Mutating a minibinder against a secreted protein

The target is a secreted protein.

Target sequence: MKAALTISLLLAALAAAPATHAATPTIAPPGTATLEALLACKAGSNFSAADAIDALQAAGLAKKPGGTFEPEDKPVALFGGTVTSADVNVAEGEKSIFVYLNGVDSQRLAKSWSVTTVNEHANTEEPSYVKRIDKRHTLHVIAGDDYEGYSAAVKCQITP

Starting binder: GREAVLRRIEDFQRDLRKTAFYRVLLRVHHQLRFGRLLGDPARGRRIAAQLFAEGMEDPDIRREHEHYMRLAAEIEEAVEALLAA

Predicted complex (target, then binder):
Amino acid sequence: MKAALTISLLLAALAAAPATHAATPTIAPPGTATLEALLACKAGSNFSAADAIDALQAAGLAKKPGGTFEPEDKPVALFGGTVTSADVNVAEGEKSIFVYLNGVDSQRLAKSWSVTTVNEHANTEEPSYVKRIDKRHTLHVIAGDDYEGYSAAVKCQITP
Amino acid sequence: GREAVLRRIEDFQRDLRKTAFYRVLLRVHHQLRFGRLLGDPARGRRIAAQLFAEGMEDPDIRREHEHYMRLAAEIEEAVEALLAA
């Protein structure tokens, strides 16, 4: 029971994540083009972890101690929303790059990108969407969560 | 009392969110959620464990982890005492 309450306090801190980024409309930084291209997850595309990090930094996101990428001085606009954080993960032969967004919902974003297959593992009240681009490339548009402080996430997943 | 316990919880959450340890927790949490959404929760747990272990290689993050685990246990005792009253 003590471990469960301790975990709950840590998870509650996650649910109250810093959504204190500016609520005002944001101007897209000039360096977002490479990040957008990686997140498009086109057939045959690839990246190294270094390429992904460079793209995030060019977009105006800085790597923080603990490993997340976050805006510093200026909001970062992407896909009609604002980026709250981003991450790169390379594990078990899988590479992924993803961004968390506010100001846009997953259903609207999925429709605009033609990523319309509902993820069968998602809650129907919190829809997430998936499109397999090819054998190695899967594009996800992921439901937001009020506790997590974002309205949608986009993930390009490349498997071996 | 109740107000003091609630203030301790609020202070705990505010202070934790400023730490590098909290950023490790964010990455762990998201990978656990992605495991569910990808239909492979065991893989999600393995990736989350890897991220946690990598974060704990940093001694500053280890100290933050130990500190906040101790604070959480103290708050848990205070909450249990309040509920028993």
């Amino acid at each position: 029971m003590k471990a469960a309450l301790t975990i709950s306090l840590l998870l509650a801190a996650l649910a109250a994540a810093p959504a204190t980024h500016a609520a005002t409309p944001t101007i897209a930084p000039p360096g977002t083009a490479t990040l957008e291209a990686l997140l498009a997850c086109k057939a045959g595309s690839n990246f190294s972890a270094a390429d992904a990090i460079d793209a995030l930094q060019a977009a105006g996101l800085a790597k923080k101690p603990g490993g997340t990428f976050e805006p510093e001085d200026k909001p970062v606009a992407l896909f009609g929303g604002t980026v709250t954080s981003a991450d790169v993960n390379v594990a078990e032969g899988e590479k992924s790059i993803f961004v968390y967004l506010n100001g846009v919902d997953s259903q609207r974003l999925a429709k605009s990108w033609s990523v319309t297959t509902v993820n069968e593992h998602a809650n129907t009240e919190e829809p997430s969407y998936v499109k397999r681009i090819d054998k190695r490339h899967t594009l996800h548009v992921i439901a937001g969560d009020d506790y997590e402080g974002y309205s949608a996430a986009v993930k390009c997943q490349i498997t071996p | 009392g109740r107000e003091a316990v609630l203030r301790r919880i609020e202070d705990f959450q505010r202070d934790l969110r400023k730490t590098a340890f909290y950023r490790v927790l964010l990455r762990v949490h998201h990978q656990l959620r992605f495991g569910r959404l990808l239909g492979d929760p065991a893989r999600g747990r393995r990736i989350a464990a890897q991220l946690f272990a990598e974060g704990m290689e940093d001694p500053d993050i280890r100290r933050e982890h130990e500190h906040y685990m101790r604070l959480a246990a103290e708050i848990e005792e205070a909450v249990e005492a309040l509920l028993a009253a």

All structures and binding effects here are computed estimates, and none has been tested experimentally.

The first candidate combines R33N, G39N and E76N, and is predicted to bind about as well as its parent (the best design so far, here the starting binder). On the binder's helix 2, R33 hydrogen-bonds to target Y150 and the A143 backbone, whereas the shorter asparagine only grazes H121, A122 and N123. Loop residue N39 finds no steady partner. On helix 4, N76 keeps the hydrogen bond to target T6 and trades a backbone bond at K2 for one at L5. Binder R23 and R27 gain backbone hydrogen bonds, which may offset the losses. The parent stays.

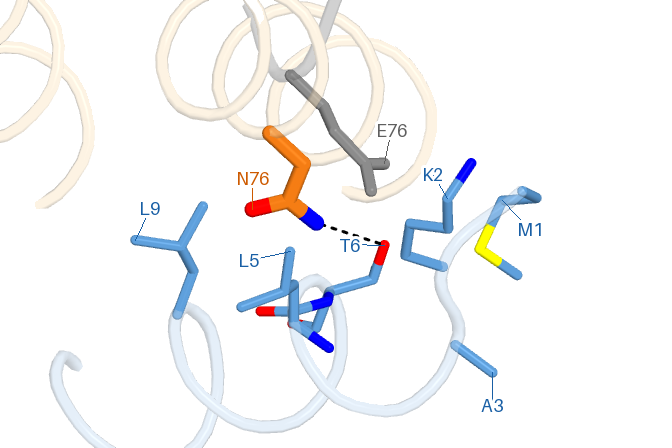
E76N beside target K2, L5 and T6, with the old side chain in gray, the new one in orange and target residues in blue. In every panel, a dashed line is a polar contact in that particular model; some don't hold up in repeat predictions, and the text doesn't count them.

Predicted binding after A20D, R27Y and E77Q is much reduced. In the parent, helix 2 rests A20 against target P65 and runs R27 along G67 and T68 to a salt bridge with D87, while E77 hardly reaches K2. The candidate has no reliable modeled placement, so its contacts are unknown. Tyrosine cannot replace that salt bridge, which is one plausible cause among three changes. All are dropped.

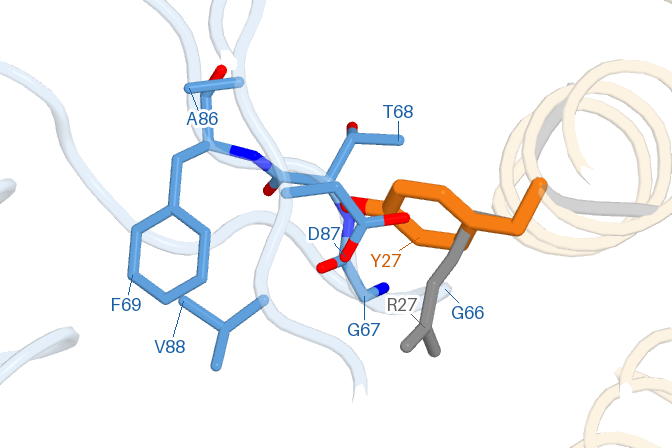
R27Y, overlaid on the parent's pose, near target G67, T68 and D87.

Were the binder to take on I9F, F21Y and E80Y, the expected result would be essentially no change in binding. I9, on helix 1, loses its contact with target L9 on becoming phenylalanine. F21 and E80 only brush target L10 and K2, and neither tyrosine makes a lasting contact. These positions seem peripheral, and the parent is kept.

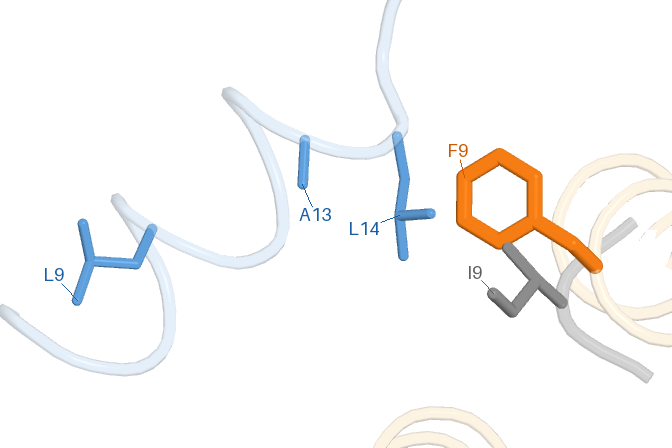
I9F with target L9, A13 and L14.

The V24K, L51V and I75A candidate is predicted to be far less able to bind. K24 stays against target G66 and adds a backbone hydrogen bond, and position 51 on helix 3 remains at the fringe of N89. Alanine at 75 no longer reaches target L9, and nearby binder E76 loses its hydrogen bond to T6. A looser grip by helix 4 may contribute, though no mutation is isolated. None is kept.

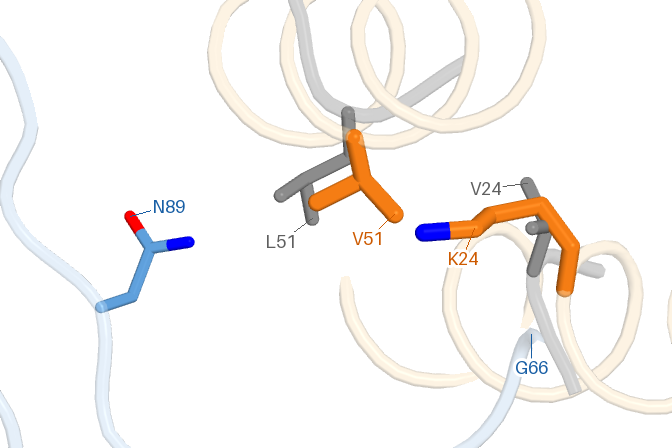
V24K and L51V with target G66 and N89.

In this binder, Y22L boosts predicted binding. The tyrosine, early in helix 2, lies against target A13 and L14 and hydrogen-bonds to the A13 backbone. Leucine gives up that bond but keeps both nonpolar contacts, which suits such a greasy patch. Farther away, binder Q50 gains a hydrogen bond to the V90 backbone and I47 meets E92, while R43 loses its salt bridge to E92. The local contacts alone don't explain the gain. This becomes the parent.

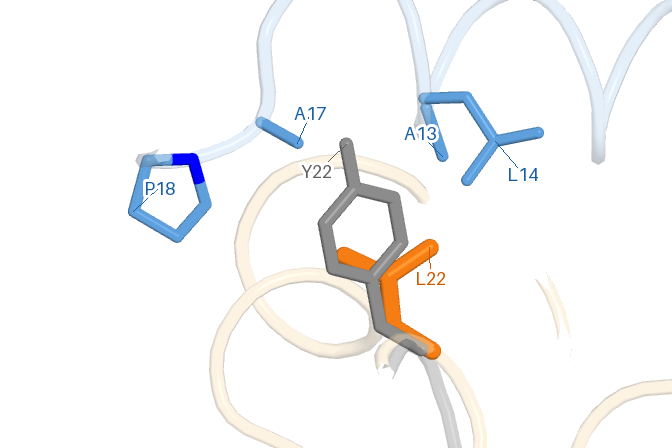
Y22L with target A13, L14, A17 and P18.

R27N, L37A and L38S, applied together, yield a much looser binder in the prediction. The candidate cannot be placed on the target with any certainty. Asparagine removes the charge that pairs with target D87, and two leucines at the end of helix 2 shrink: L37, which skims I142 and its neighbors, and L38, which leans on H140. Weakening separate footholds at once could explain it. The parent is unchanged.

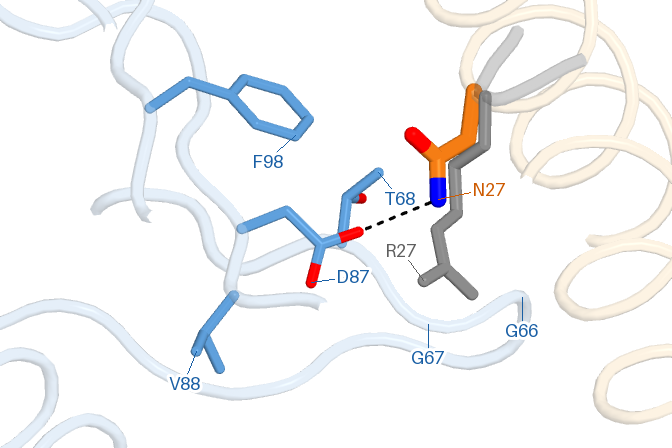
R27N with target G67, T68, D87 and V88.

Binding after A20I is predicted to be reduced. Isoleucine touches target P65 just as alanine does, but binder L22, R23 and R27 lose close contact with A13, G66 and D87, respectively. The branched side chain probably holds this end of helix 2 slightly away from the target. Alanine stays.

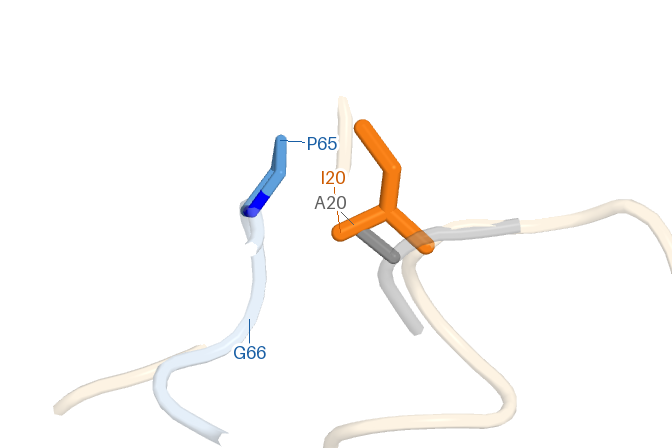
A20I next to target P65 and G66.

With L22F, R33G and R46K, the predicted result is a large loss of binding. F22 keeps the contacts with target A13 and L14, and K46 on helix 3 keeps the salt bridge to E92. Glycine, however, erases R33's salt bridge to target D145 and its hydrogen bonds to Y150 and the backbone of A143 and G144. Since R33N was tolerated in combination, lost bonds may be only part of the story, and glycine's tendency to destabilize helices could matter too. The candidate is discarded.

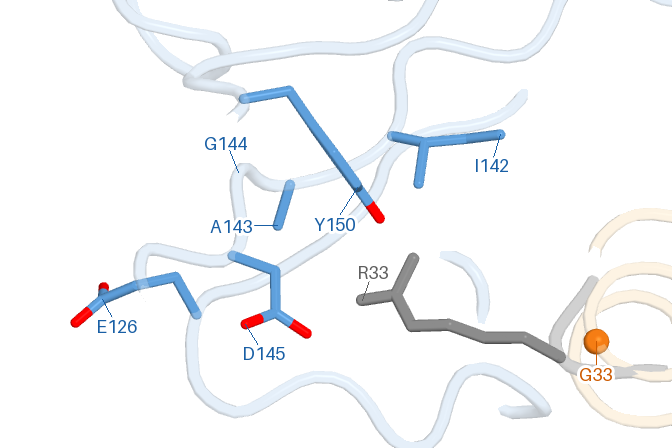
R33G with target A143, G144, D145 and Y150.

The L16F, V24I and R33Y candidate is also expected to bind far more weakly. F16, on helix 1, adds target L10 to its contact with A13, and I24 still sits on G66. Y33 merely grazes target Y150, making none of arginine's polar bonds, and binder L22 slips off A13. A rigid ring may fit this polar pocket poorly, but the other mutations could share the blame. The parent stands.

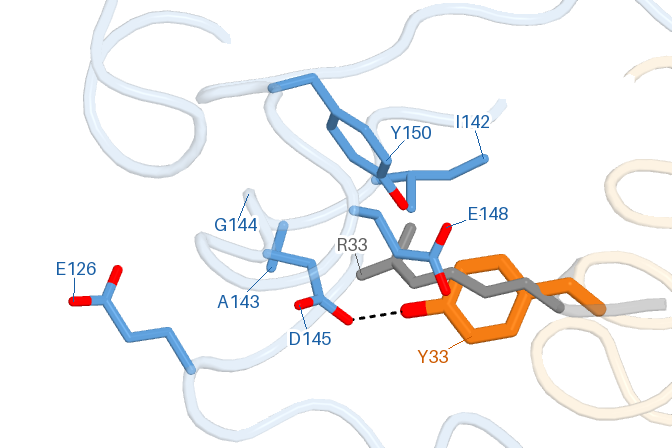
R33Y with target A143, G144, D145 and Y150.

L37A on its own reduces predicted binding. Leucine makes only glancing contact with target N119, A122, S128 and I142. With alanine, the backbone hydrogen-bonds to S128 and binder R33 gains a salt bridge to E126, while I47 leaves E92. These contacts don't readily explain the decline, although leucine may offer useful loose cover over I142. L37 is retained.

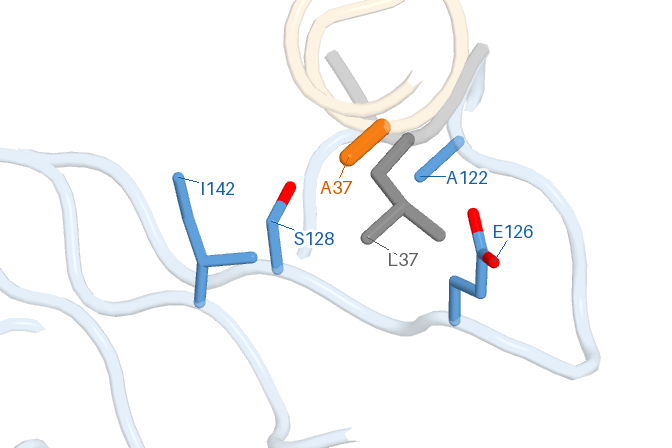
L37A with target A122, E126, S128 and I142.

Q31L yields what is modeled as a looser binder. Glutamine, midway along helix 2, lies at the edge of target N89 and F98, and leucine only brushes N89. The clearer change is next door, where binder R33 loses its hydrogen bonds to the A143 and G144 backbone. That suggests an indirect effect on how the helix sits. Q31 stays.

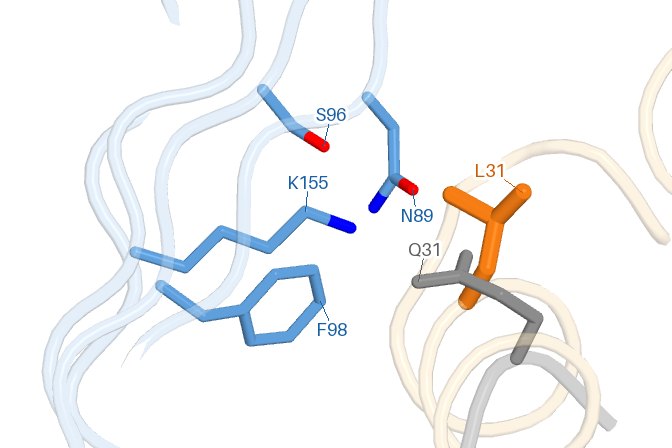
Q31L with target N89, S96, F98 and K155.

Predicted binding after R23F, F34T and V79I is sharply reduced, and no dependable bound arrangement emerges. In the parent, R23 stretches along target K64, G66 and T68 to pair with E70, F34 covers F98, Y100 and I142, and V79 touches L5. Phenylalanine cannot form the salt bridge, and threonine is probably too small to cover the aromatic patch. Either could be costly, and the set is dropped.

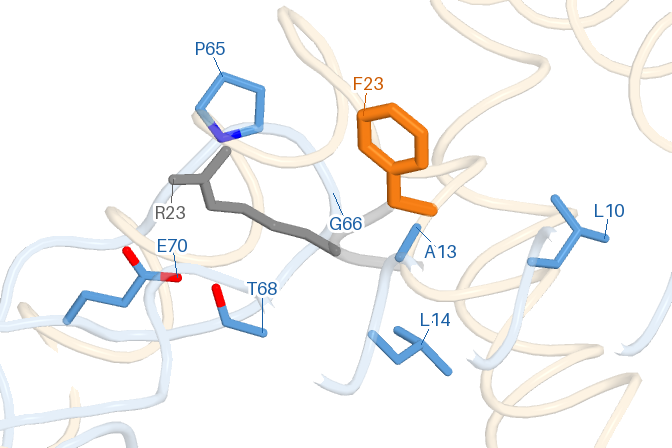
R23F, overlaid on the parent's pose, near target G66, T68 and E70.

Were the binder to take on R43K, predicted binding would hardly change. This helix 3 arginine forms a salt bridge with target E94, touches E92 and sits near the like-charged K155. Lysine preserves the bridge and sheds the other two interactions, so either positive side chain appears to serve. The parent keeps arginine.

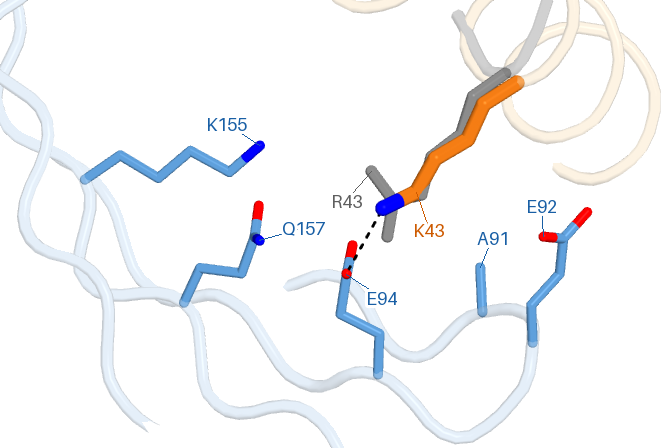
R43K with target E92, E94 and K155.

The L16M, R33L and E76W candidate is predicted to be less able to bind. M16 adds contact with target L10, but L33 cannot make arginine's polar bonds and only skims I142 and Y150. W76 touches target L5 while giving up the hydrogen bonds to K2 and T6. The whole binder shifts, plausibly because two polar sites turn nonpolar together. None is carried forward.

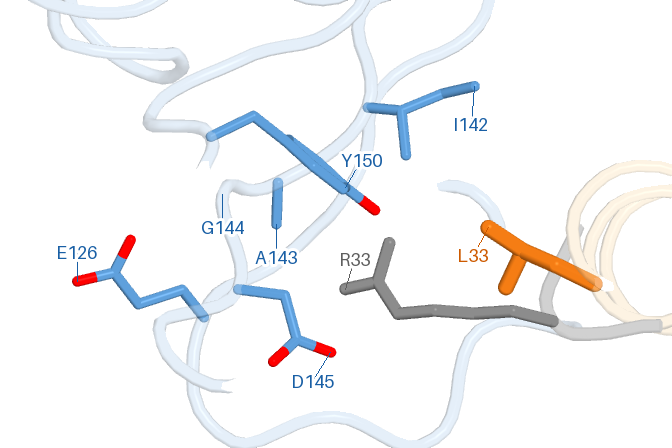
R33L with target I142, D145 and Y150.

Together, L22Y, F34W and L38E boost predicted binding. Y22 restores the hydrogen bond to the target's A13 backbone. W34 keeps phenylalanine's contacts with F98 and I142, spreads onto H140, A153 and K155, and hydrogen-bonds to Y100. E38 stays against H140 and adds a salt bridge to K155. Tryptophan's broader coverage of the sheet is an appealing explanation, especially as leucine earlier beat tyrosine at 22, but it is never tried alone. All three enter the new parent.

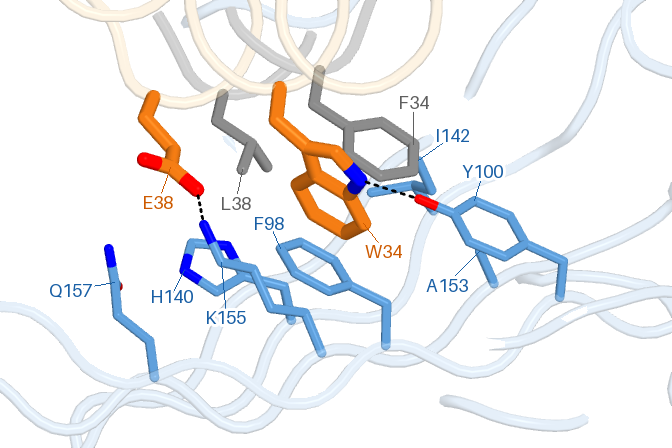
F34W and L38E with target F98, Y100, H140, I142 and K155.

F21W yields a binder predicted to be equivalent to the parent. Phenylalanine scarcely reaches target L10, and tryptophan has no steady partner. As with tyrosine earlier, a larger ring here seems to add nothing. F21 stays.

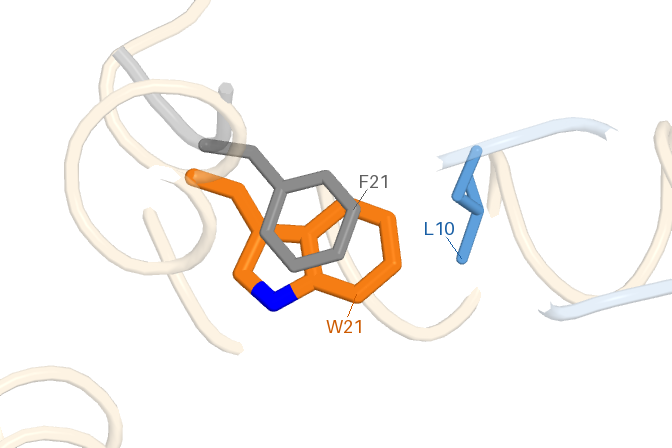
F21W near target L10.

Predicted binding after I47E is about the same. Glutamate lies against target A91 as isoleucine does, and binder E38 gains a backbone hydrogen bond to N119. This helix 3 position evidently need not be hydrophobic, but the mutation is not adopted.

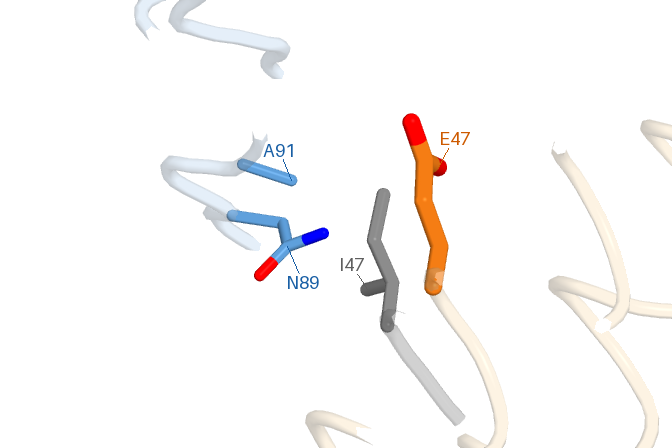
I47E with target N89 and A91.

With Q13I, E38T and I47T, the expected result is an improvement in binding. On helix 1, isoleucine keeps glutamine's contacts with target A12 and A13, perhaps as a better match for their nonpolar surface. T38 remains on H140 without the salt bridge to K155, so that bridge appears dispensable. T47 still meets A91, now joined by binder Q50. The contacts don't single out a cause, and all three mutations are kept.

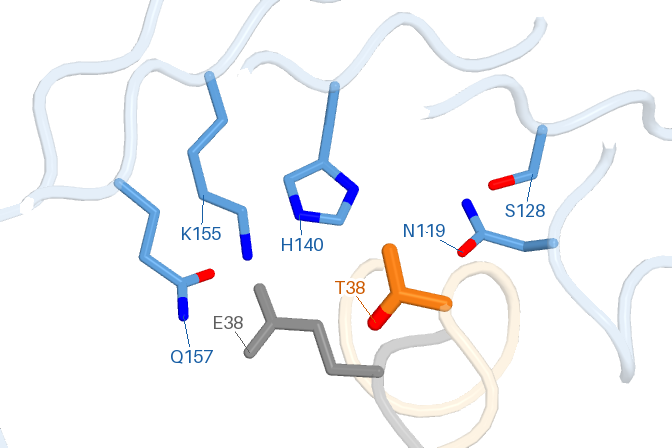
E38T with target H140, K155 and Q157.

That candidate is the best overall. It differs from the start by Q13I, F34W, L38T and I47T, and is predicted to bind far better, with a well-defined modeled interface.

Final binder: GREAVLRRIEDFIRDLRKTAFYRVLLRVHHQLRWGRLTGDPARGRRTAAQLFAEGMEDPDIRREHEHYMRLAAEIEEAVEALLAA

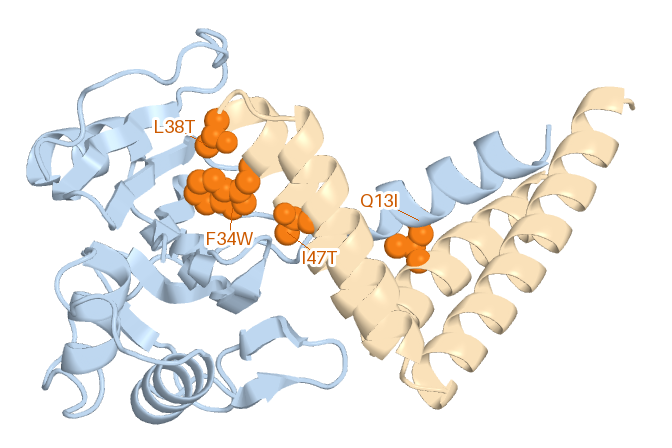
The final complex, with the target in pale blue, the binder in pale orange and side chains that differ from the start as orange spheres.

The predictions favor a binder whose helix 2 carries most of the interface. It has a large aromatic, here tryptophan, at 34 over target F98, Y100 and I142, and arginines at 23 and 27 facing E70 and D87. Arginine also suits the polar pocket that position 33 reaches around A143 to Y150, although asparagine is tolerated in one combination. Single mutations favor a small residue at 20, glutamine at 31 and leucine at 37.

Around that core, the favored designs meet the target's N-terminal helix with largely nonpolar side chains at binder 13, 16 and 75, leucine or tyrosine at 22, and a hydrogen-bonding residue at 76. Positive charges at 43 and 46 complement target E92 and E94, while 21, 38 and 47 accept varied side chains. The things to avoid are added bulk at 20, leucine at 31 and alanine at 37. On the less direct evidence of combined mutations, also avoid removing the charge at 23 or 27, shrinking 34, or putting glycine or a bulky uncharged residue at 33.